The antibody Fv covers a patch on a phage-related protein from Xanthomonadaceae, made up of a strand bearing acidic and hydrophobic side chains, neighboring loops, and a short helical stretch with both positive and negative charge. All structures and binding outcomes here come from computation, not measurement.

Target sequence: MSEILLFTVEEIFKLSGRPGPVLVPGILNKPSLPSIRIGTPIFIVTPSGDRIDTQIAGVEMINYGRMPLPDSPSAPIGLPSSLSKDQIPIGSKVYLTSTGGDRAGA

Starting design: VH: QVQLQQSGPRLVRPSQTLSLTCAISGDSVTSRGVSWSWIRQSPSRGLEWLGRTLYQYGWFDDYAVSVKSRITVNPDTSRNQFTLQLNSVTPEDTALYYCARTGRIGGSSEETFDYWGQGTLVTVSS VL: QSALTQPASVSGSPGQSITISCTGTSSDVGGYSYFSWYQQHPDKAPKVLLYENSKRPSGVSSRFSGSKSGNTASLTISGLQAEDQADYHCSSESSTLAFVFGGGTKLTVL

Computed backbone of the complex, before any changes:
């Protein structure tokens, strides 16, 4: 069973008008990854090994200003309001929750 | 040591744009893990966070709902400073304006305003 | 109204203890968030007094202590001194409002 690592959390912010905490850098925009949208199931593994099952509640757009656009821009993701940023330390790893088919039937 | 030095006019007419500048020394406007805020203070409203800009692979803007339609916070990397623009001011925008660094003490996940500028009293009056 | 409620003023005599309260209106403002406290002397910018409800930055006297219960944070100043006369502001982070300050409490030392 393979785990798809989306990104490692480098920063966490509470931004005005968002559902909950915003995780940075977020998910790289790559053609090989599934579409990422509000409701996409994810899980987070903290540095201590705790697992948090949740879903994407928001998607942010980075303003690059006058800087060159990166080859693979990232999309920071917002979490539901039920999660606080003190539950998710910097260094936490964010994984895509399996969509099924990776597991044998009972 | 981080120091924040404010500049800008102290008298602004109603309907004009309030513009203030905050120059940073001892840190960078592009430093990771911090952000750069404007806060104002009046006798009737106390301290009020207005907005911030932060750099993480690019710029994020974060504005208080009460001023979101009128505010812009602009970074200037070449001068290591950031500015406040508040459009369409009224006498209710009269306040003491501070810039501040939003940082984290002791590795805390909580962000606090750990360095402040000297303050600029801005009066909006005809 | 601010989403964080503080008393407008408190007073105490030198050597006494006083407590300043700060109450949030919801789980998003106060309930699941840390509180911080700022001290502001006249004509000066605020400075951080407490963070994470009760932690003191380097250089802050142990006479300042804090706690949180539910949506209410408390700042306690023991052994009150004349230089403690200042304004005290609580603050909390909110997912919907980002940063919220209380209305401030003026402490008078009599």
């Amino acid at each position: 069973m393979s785990e798809i690592l989306l990104f490692t959390v480098e920063e966490i912010f509470k931004l005005s008008g968002r559902p909950g905490p915003v995780l940075v850098p977020g998910i790289l925009n790559k053609p090989s990854l599934p579409s990422i949208r509000i409701g996409t199931p994810i899980f987070i593994v903290t540095p201590s090994g705790d697992r948090i099952d949740t879903q994407i509640a928001g998607v942010e757009m980075i303003n690059y200003g006058r800087m060159p656009l990166p080859d693979s821009p990232s999309a920071p993701i917002g979490l539901p309001s039920s999660l606080s940023k003190d539950q998710i330390p910097i260094g936490s790893k964010v994984y895509l929750t399996s969509t099924g088919g990776d597991r044998a039937g009972a | 040591q981080v120091q924040l030095q404010q500049s800008g006019p102290r008298l602004v007419r109603p309907s004009q744009t309030l513009s203030l500048t905050c120059a940073i020394s001892g840190d960078s406007v592009t430093s990771r893990g911090v952000s750069w805020s404007w806060i104002r203070q009046s006798p009737s409203r106390g301290l009020e966070w207005l907005g911030r800009t932060l750099y993480q692979y690019g710029w994020f803007d974060d504005y208080a709902v009460s001023v979101k339609s009128r505010i812009t916070v602009n970074p200037d990397t070449s001068r290591n400073q950031f500015t406040l623009q508040l459009n369409s001011v009224t006498p209710e925008d009269t306040a003491l304006y501070y810039c501040a660094r939003t940082g984290r003490i002791g590795g805390s996940s909580e962000e606090t305003f750990d360095y402040w500028g000297q303050g600029t009293l801005v009066t909006v009056s005809s | 109204q601010s989403a964080l409620t503080q008393p407008a003023s408190v007073s105490g005599s030198p050597g006494q203890s006083i407590t300043i309260s700060c109450t949030g209106t919801s789980s998003d403002v106060g309930g699941y968030s840390y509180f911080s406290w700022y001290q502001q002397h006249p004509d000066k910018a605020p400075k951080v007094l407490l963070y994470e409800n009760s932690k003191r930055p380097s250089g802050v006297s142990s006479r300042f202590s804090g706690s949180k219960s539910g949506n209410t944070a408390s700042l306690t100043i023991s052994g009150l001194q004349a230089e403690d006369q200042a304004d005290y502001h609580c603050s909390s982070e909110s997912s919907t409002l980002a940063f919220v300050f209380g209305g401030g409490t003026k402490l008078t030392v009599l």

Residues are numbered sequentially along each chain, not by an antibody scheme. Each candidate is made from, and compared with, the incumbent, the best design so far.

## Candidate 1

Heavy-chain Y57 hydrogen-bonds to target E10 and rests against V24 and P25, while heavy-chain F60 lies on target I62 and P76. What does Y57->F/F60->Y do?

Prediction: Predicted affinity is about unchanged, and the starting design stays. Both rings keep their packing partners, though the bond to E10 and a salt bridge from heavy-chain D62 to target R18 disappear. The hydroxyl at 57 seems dispensable in this pairing.

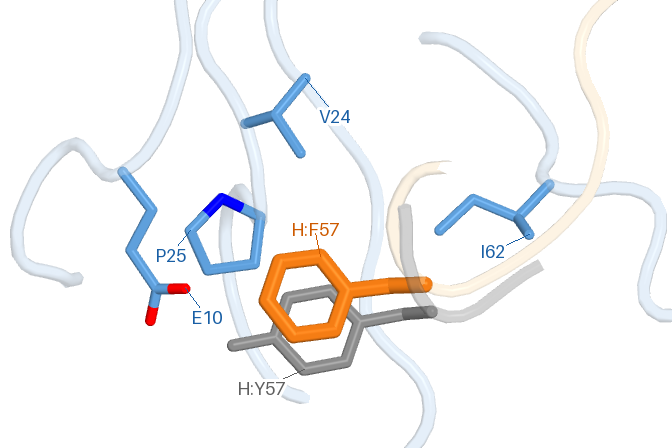
Heavy-chain Y57->F, with the old side chain gray, the new one orange, and target E10, V24, P25 and I62 blue. These views use one predicted model apiece and draw its polar contacts as dashes; a bond that most other predictions lack is treated as absent in the text.

## Candidate 2

Heavy-chain L54 touches target F13, and light-chain S95 touches target G20. How does L54->Y/S95->W fare?

Prediction: The pair is strongly disfavored by the calculation. No reliable pose emerges, so contacts cannot explain the result, although either larger side chain might crowd the interface.

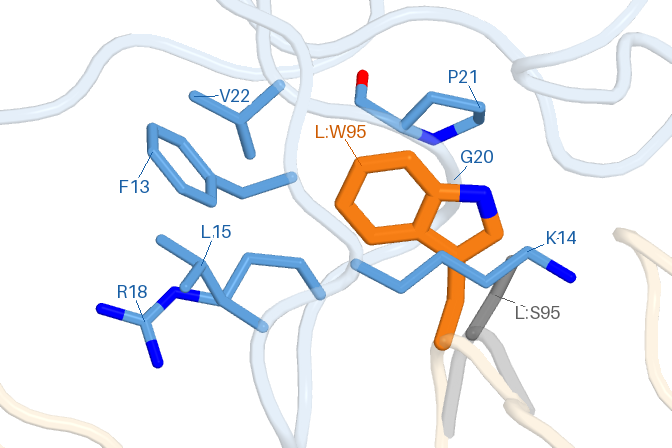
Light-chain S95->W, with the variant overlaid on the earlier pose, near target K14, R18 and G20.

## Candidate 3

What if heavy-chain F60->K replaces the ring lying on target I62 and P76?

Prediction: Predicted affinity falls sharply. The complex cannot be modelled with confidence, but a plausible reason is the cost of burying a charge against hydrophobic side chains.

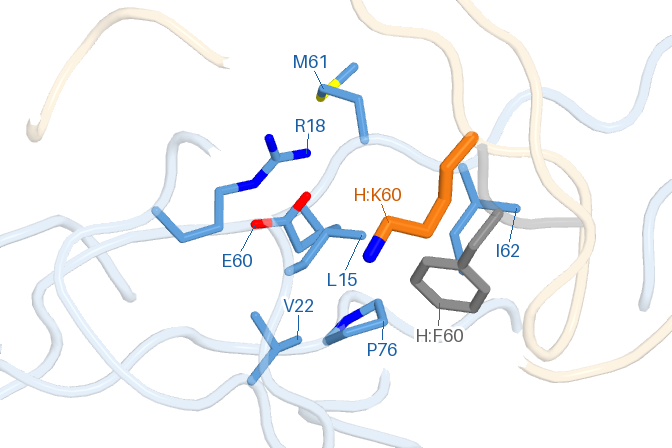
Heavy-chain F60->K among target L15, R18, E60, I62 and P76.

## Candidate 4

Heavy-chain G58 grazes target I62, N63 and Y64, and the backbone of heavy-chain S109 hydrogen-bonds to target K85. What follows from G58->E/S109->T?

Prediction: The predicted effect is neutral, so neither substitution is kept. E58 meets target I62 and P76, and T109 adds a hydrogen bond to target D86. Among other shifts, heavy-chain W59 loses its hold on target N63, so gains and losses may cancel.

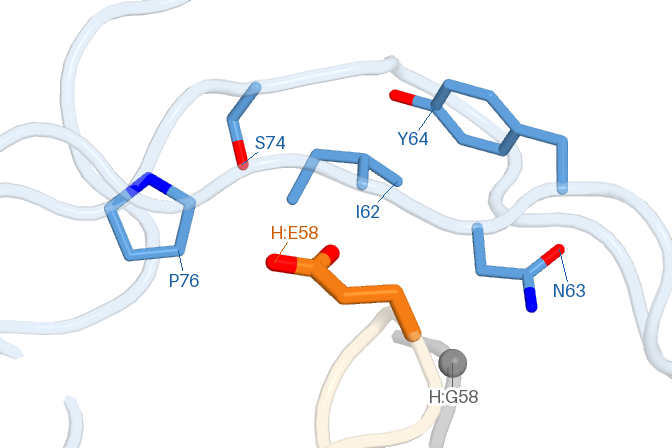
Heavy-chain G58->E beside target I62, N63, Y64 and P76.

## Candidate 5

Heavy-chain G33 scarcely reaches target E11. What is the effect of G33->R?

Prediction: Predicted affinity rises, and this candidate becomes the incumbent. R33 forms a salt bridge with E11. A long, positive side chain probably suits this acidic part of the strand, outweighing the packing lost at heavy-chain W59 and light-chain S95.

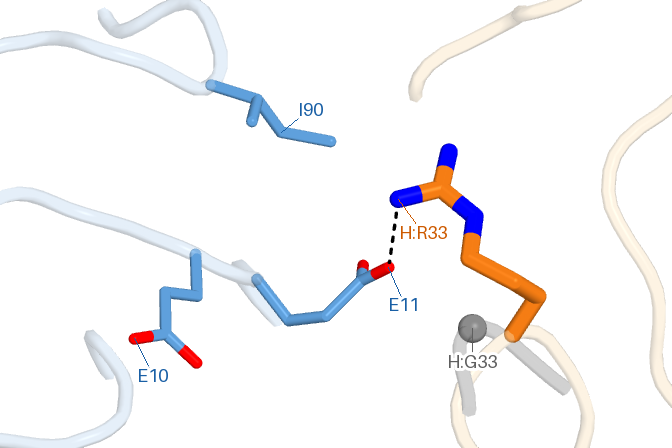
Heavy-chain G33->R with target E10, E11 and I90.

## Candidate 6

Light-chain E93 lies against target K14 and forms a salt bridge with K85. How does the complex respond to E93->A?

Prediction: Predicted affinity holds roughly steady, and the incumbent stays. Alanine loses the bridge and only brushes K14. New contacts elsewhere, including a hydrogen bond from light-chain Y34 to target D86, may compensate.

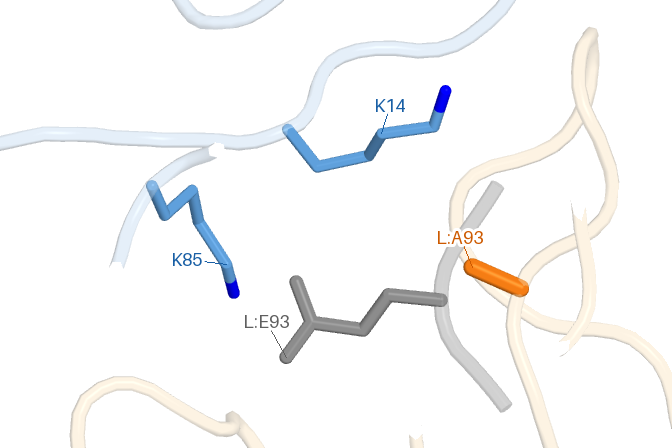
Light-chain E93->A near target K14 and K85.

## Candidate 7

Heavy-chain R104 pairs with target E11 and hydrogen-bonds to the backbone of I12, but also sits near the positive K85. What does R104->T do?

Prediction: The substitution is predicted to destabilize the complex. Threonine makes no lasting target contact, and heavy-chain E111 comes away from target F13. Arginine's bonds to the strand appear to be worth more than any relief from repulsion.

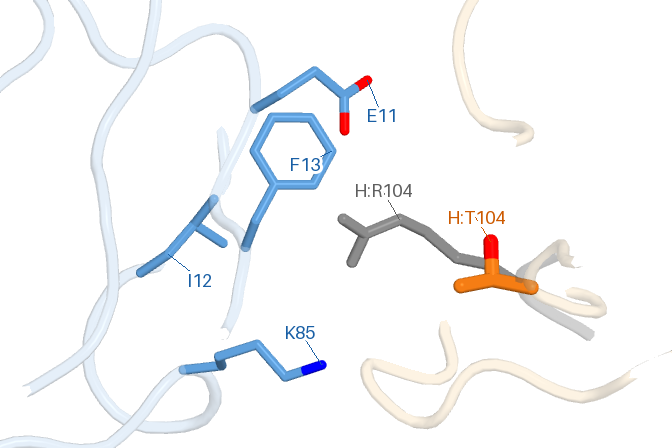
Heavy-chain R104->T with target E11, I12, F13 and K85.

## Candidate 8

Heavy-chain W59 shares a backbone hydrogen bond with target N63, while light-chain S95 skims the target loop between K14 and G20. How does W59->H/S95->F compare?

Prediction: Predicted affinity decreases. H59 keeps the backbone bond and touches target M67, whereas F95 finds no stable partner. Position 95 may tolerate large rings poorly, which would fit candidate 2, but neither candidate isolates that substitution.

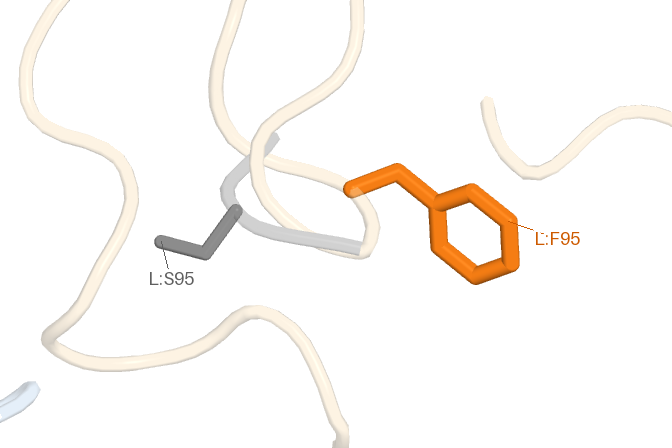
Light-chain S95->F, with the old binder overlaid on the new pose and no target residue near enough to draw.

## Candidate 9

Light-chain Y34 rests against target D86. What happens with Y34->K?

Prediction: The substitution is favored by the calculation and joins heavy-chain R33 in the incumbent. K34 makes a salt bridge with D86, suggesting that this carboxylate is better served by an opposite charge than by an aromatic ring.

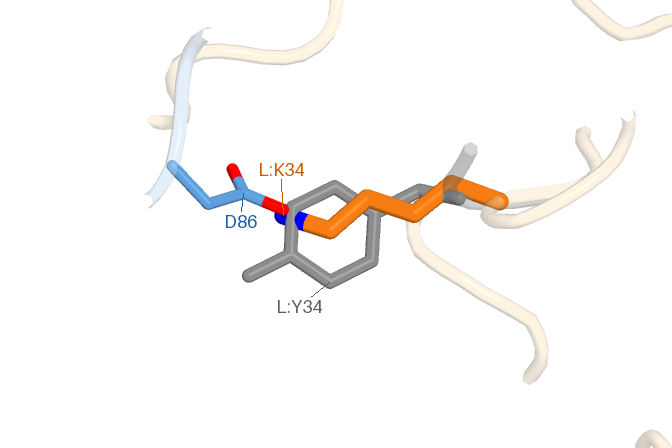
Light-chain Y34->K beside target D86.

## Candidate 10

Heavy-chain Q56 contacts target E11, F13 and V24, and light-chain T96 lightly touches target S16 and G17. What comes of Q56->F/T96->K?

Prediction: There is little change in predicted affinity, and the incumbent stands. F56 adds contact with target E10, and K96 bonds to G17 backbone to backbone, which requires no lysine. Lost packing between heavy-chain E111 and target F13 may offset any gain.

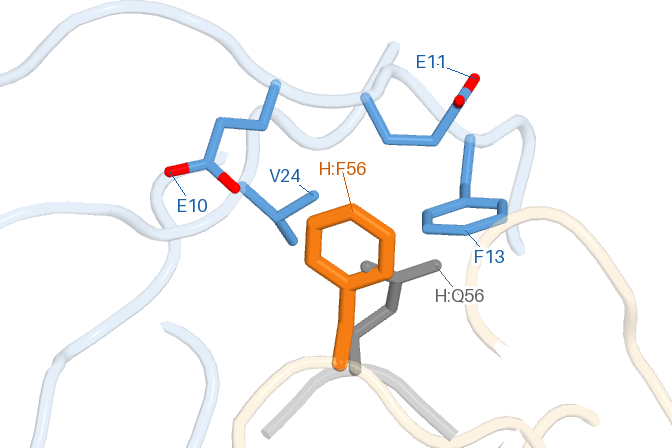
Heavy-chain Q56->F with target E10, E11, F13 and V24.

## Candidate 11

In the incumbent, heavy-chain S109 hydrogen-bonds to target D86 and, through its backbone, to K85. What does S109->N change?

Prediction: The calculation has no clear preference, so serine stays. Asparagine keeps the backbone bond and trades the D86 bond for one to the backbone of K85, apparently an even exchange.

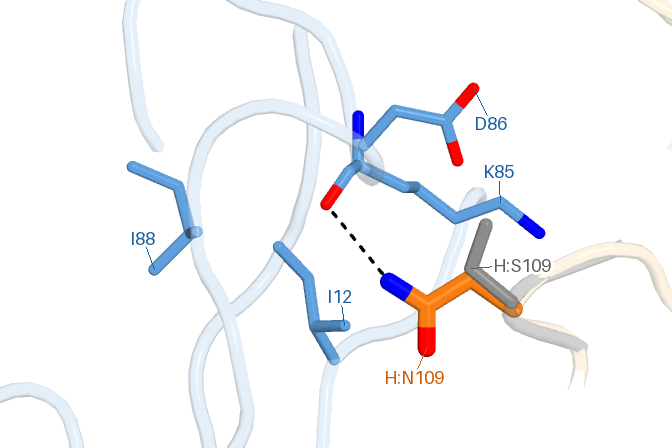
Heavy-chain S109->N near target I12, K85, D86 and I88.

## Candidate 12

Heavy-chain F60 sits against target E60, I62 and P76, while light-chain E93 touches target K14 and pairs with K85. How does F60->I/E93->D fare?

Prediction: The predicted effect is positive, and both substitutions are carried forward. I60 retains hydrophobic contact with I62, while the shorter D93 forms its salt bridge with K14 instead of K85. Either could improve the fit, and their contributions cannot be separated.

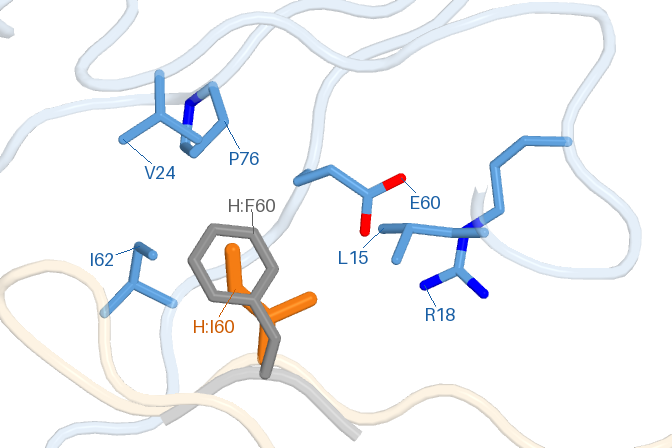
Heavy-chain F60->I among target L15, E60, I62 and P76.

## Candidate 13

Heavy-chain R32 forms a salt bridge with target E10, and heavy-chain R52 hydrogen-bonds to the backbone of target K14. What is the result of R32->Y/R52->V?

Prediction: Predicted affinity decreases greatly. Y32 still touches and hydrogen-bonds to E10 but offers no charge, and V52 has no persistent target contact. Losing the charge pair, the backbone bond or both probably accounts for the drop.

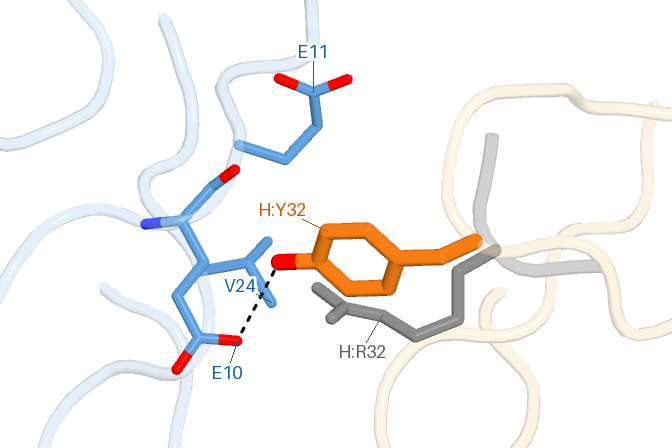
Heavy-chain R32->Y with target E10, E11 and V24.

## Candidate 14

Heavy-chain Y57 hydrogen-bonds to target E10 and lies against it and P25, while heavy-chain I60 touches target I62. What does Y57->I/I60->Y do?

Prediction: The pair is predicted to destabilize the complex severely. I57 keeps only P25, Y60 reaches target I62 and P76, and heavy-chain D61 loses a backbone bond to target R18. Since candidate 1 tolerates F57 with Y60, losing the ring at 57 is a likely cause, though the backgrounds differ and replacing I60 may also cost something.

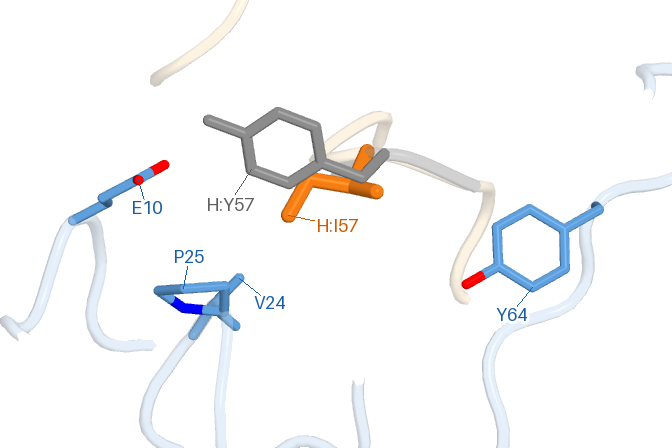
Heavy-chain Y57->I beside target E10, V24, P25 and Y64.

## The resulting design

Candidate 12 is the overall best, with predicted affinity far above that of the start and a confidently modelled interface. It carries heavy-chain G33->R/F60->I and light-chain Y34->K/E93->D.

Final sequence: VH: QVQLQQSGPRLVRPSQTLSLTCAISGDSVTSRRVSWSWIRQSPSRGLEWLGRTLYQYGWIDDYAVSVKSRITVNPDTSRNQFTLQLNSVTPEDTALYYCARTGRIGGSSEETFDYWGQGTLVTVSS VL: QSALTQPASVSGSPGQSITISCTGTSSDVGGYSKFSWYQQHPDKAPKVLLYENSKRPSGVSSRFSGSKSGNTASLTISGLQAEDQADYHCSSDSSTLAFVFGGGTKLTVL

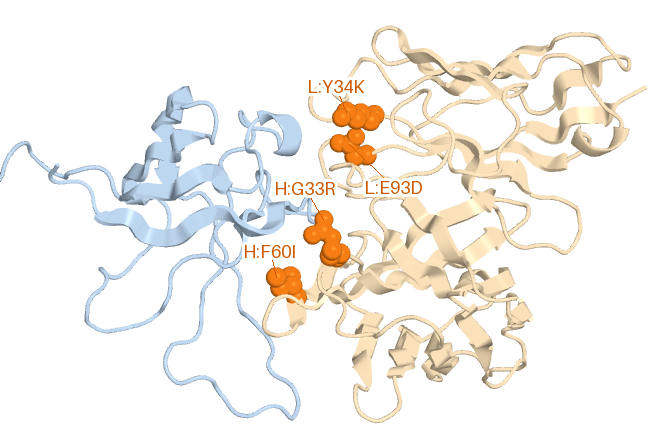
The whole final complex, with the target pale blue, the binder pale orange, and side chains that differ from the start as orange spheres.

## What this target wants

The predictions favor positive side chains facing the target's acids: heavy-chain R32 at E10, heavy-chain R104 at E11, and light-chain K34 at D86. Heavy-chain R33 is also favored, although its bridge to E11 is not among the final model's contacts. The target's lysines meet acids, with light-chain D93 at K14 and heavy-chain E111 at K85, while heavy-chain R52 holds the backbone of K14.

For packing, the calculations favor an aromatic ring at heavy-chain 57, against target E10 and P25, and a hydrophobic side chain at heavy-chain 60, against target I62. Heavy-chain 109 accepts several small polar residues.

The clearest things to avoid are lysine at heavy-chain 60 and shortening heavy-chain R104 to threonine. On the less direct evidence of paired substitutions, the predictions also argue against removing heavy-chain R32 and R52 together, giving up the ring at heavy-chain 57, or placing a bulky aromatic at light-chain 95.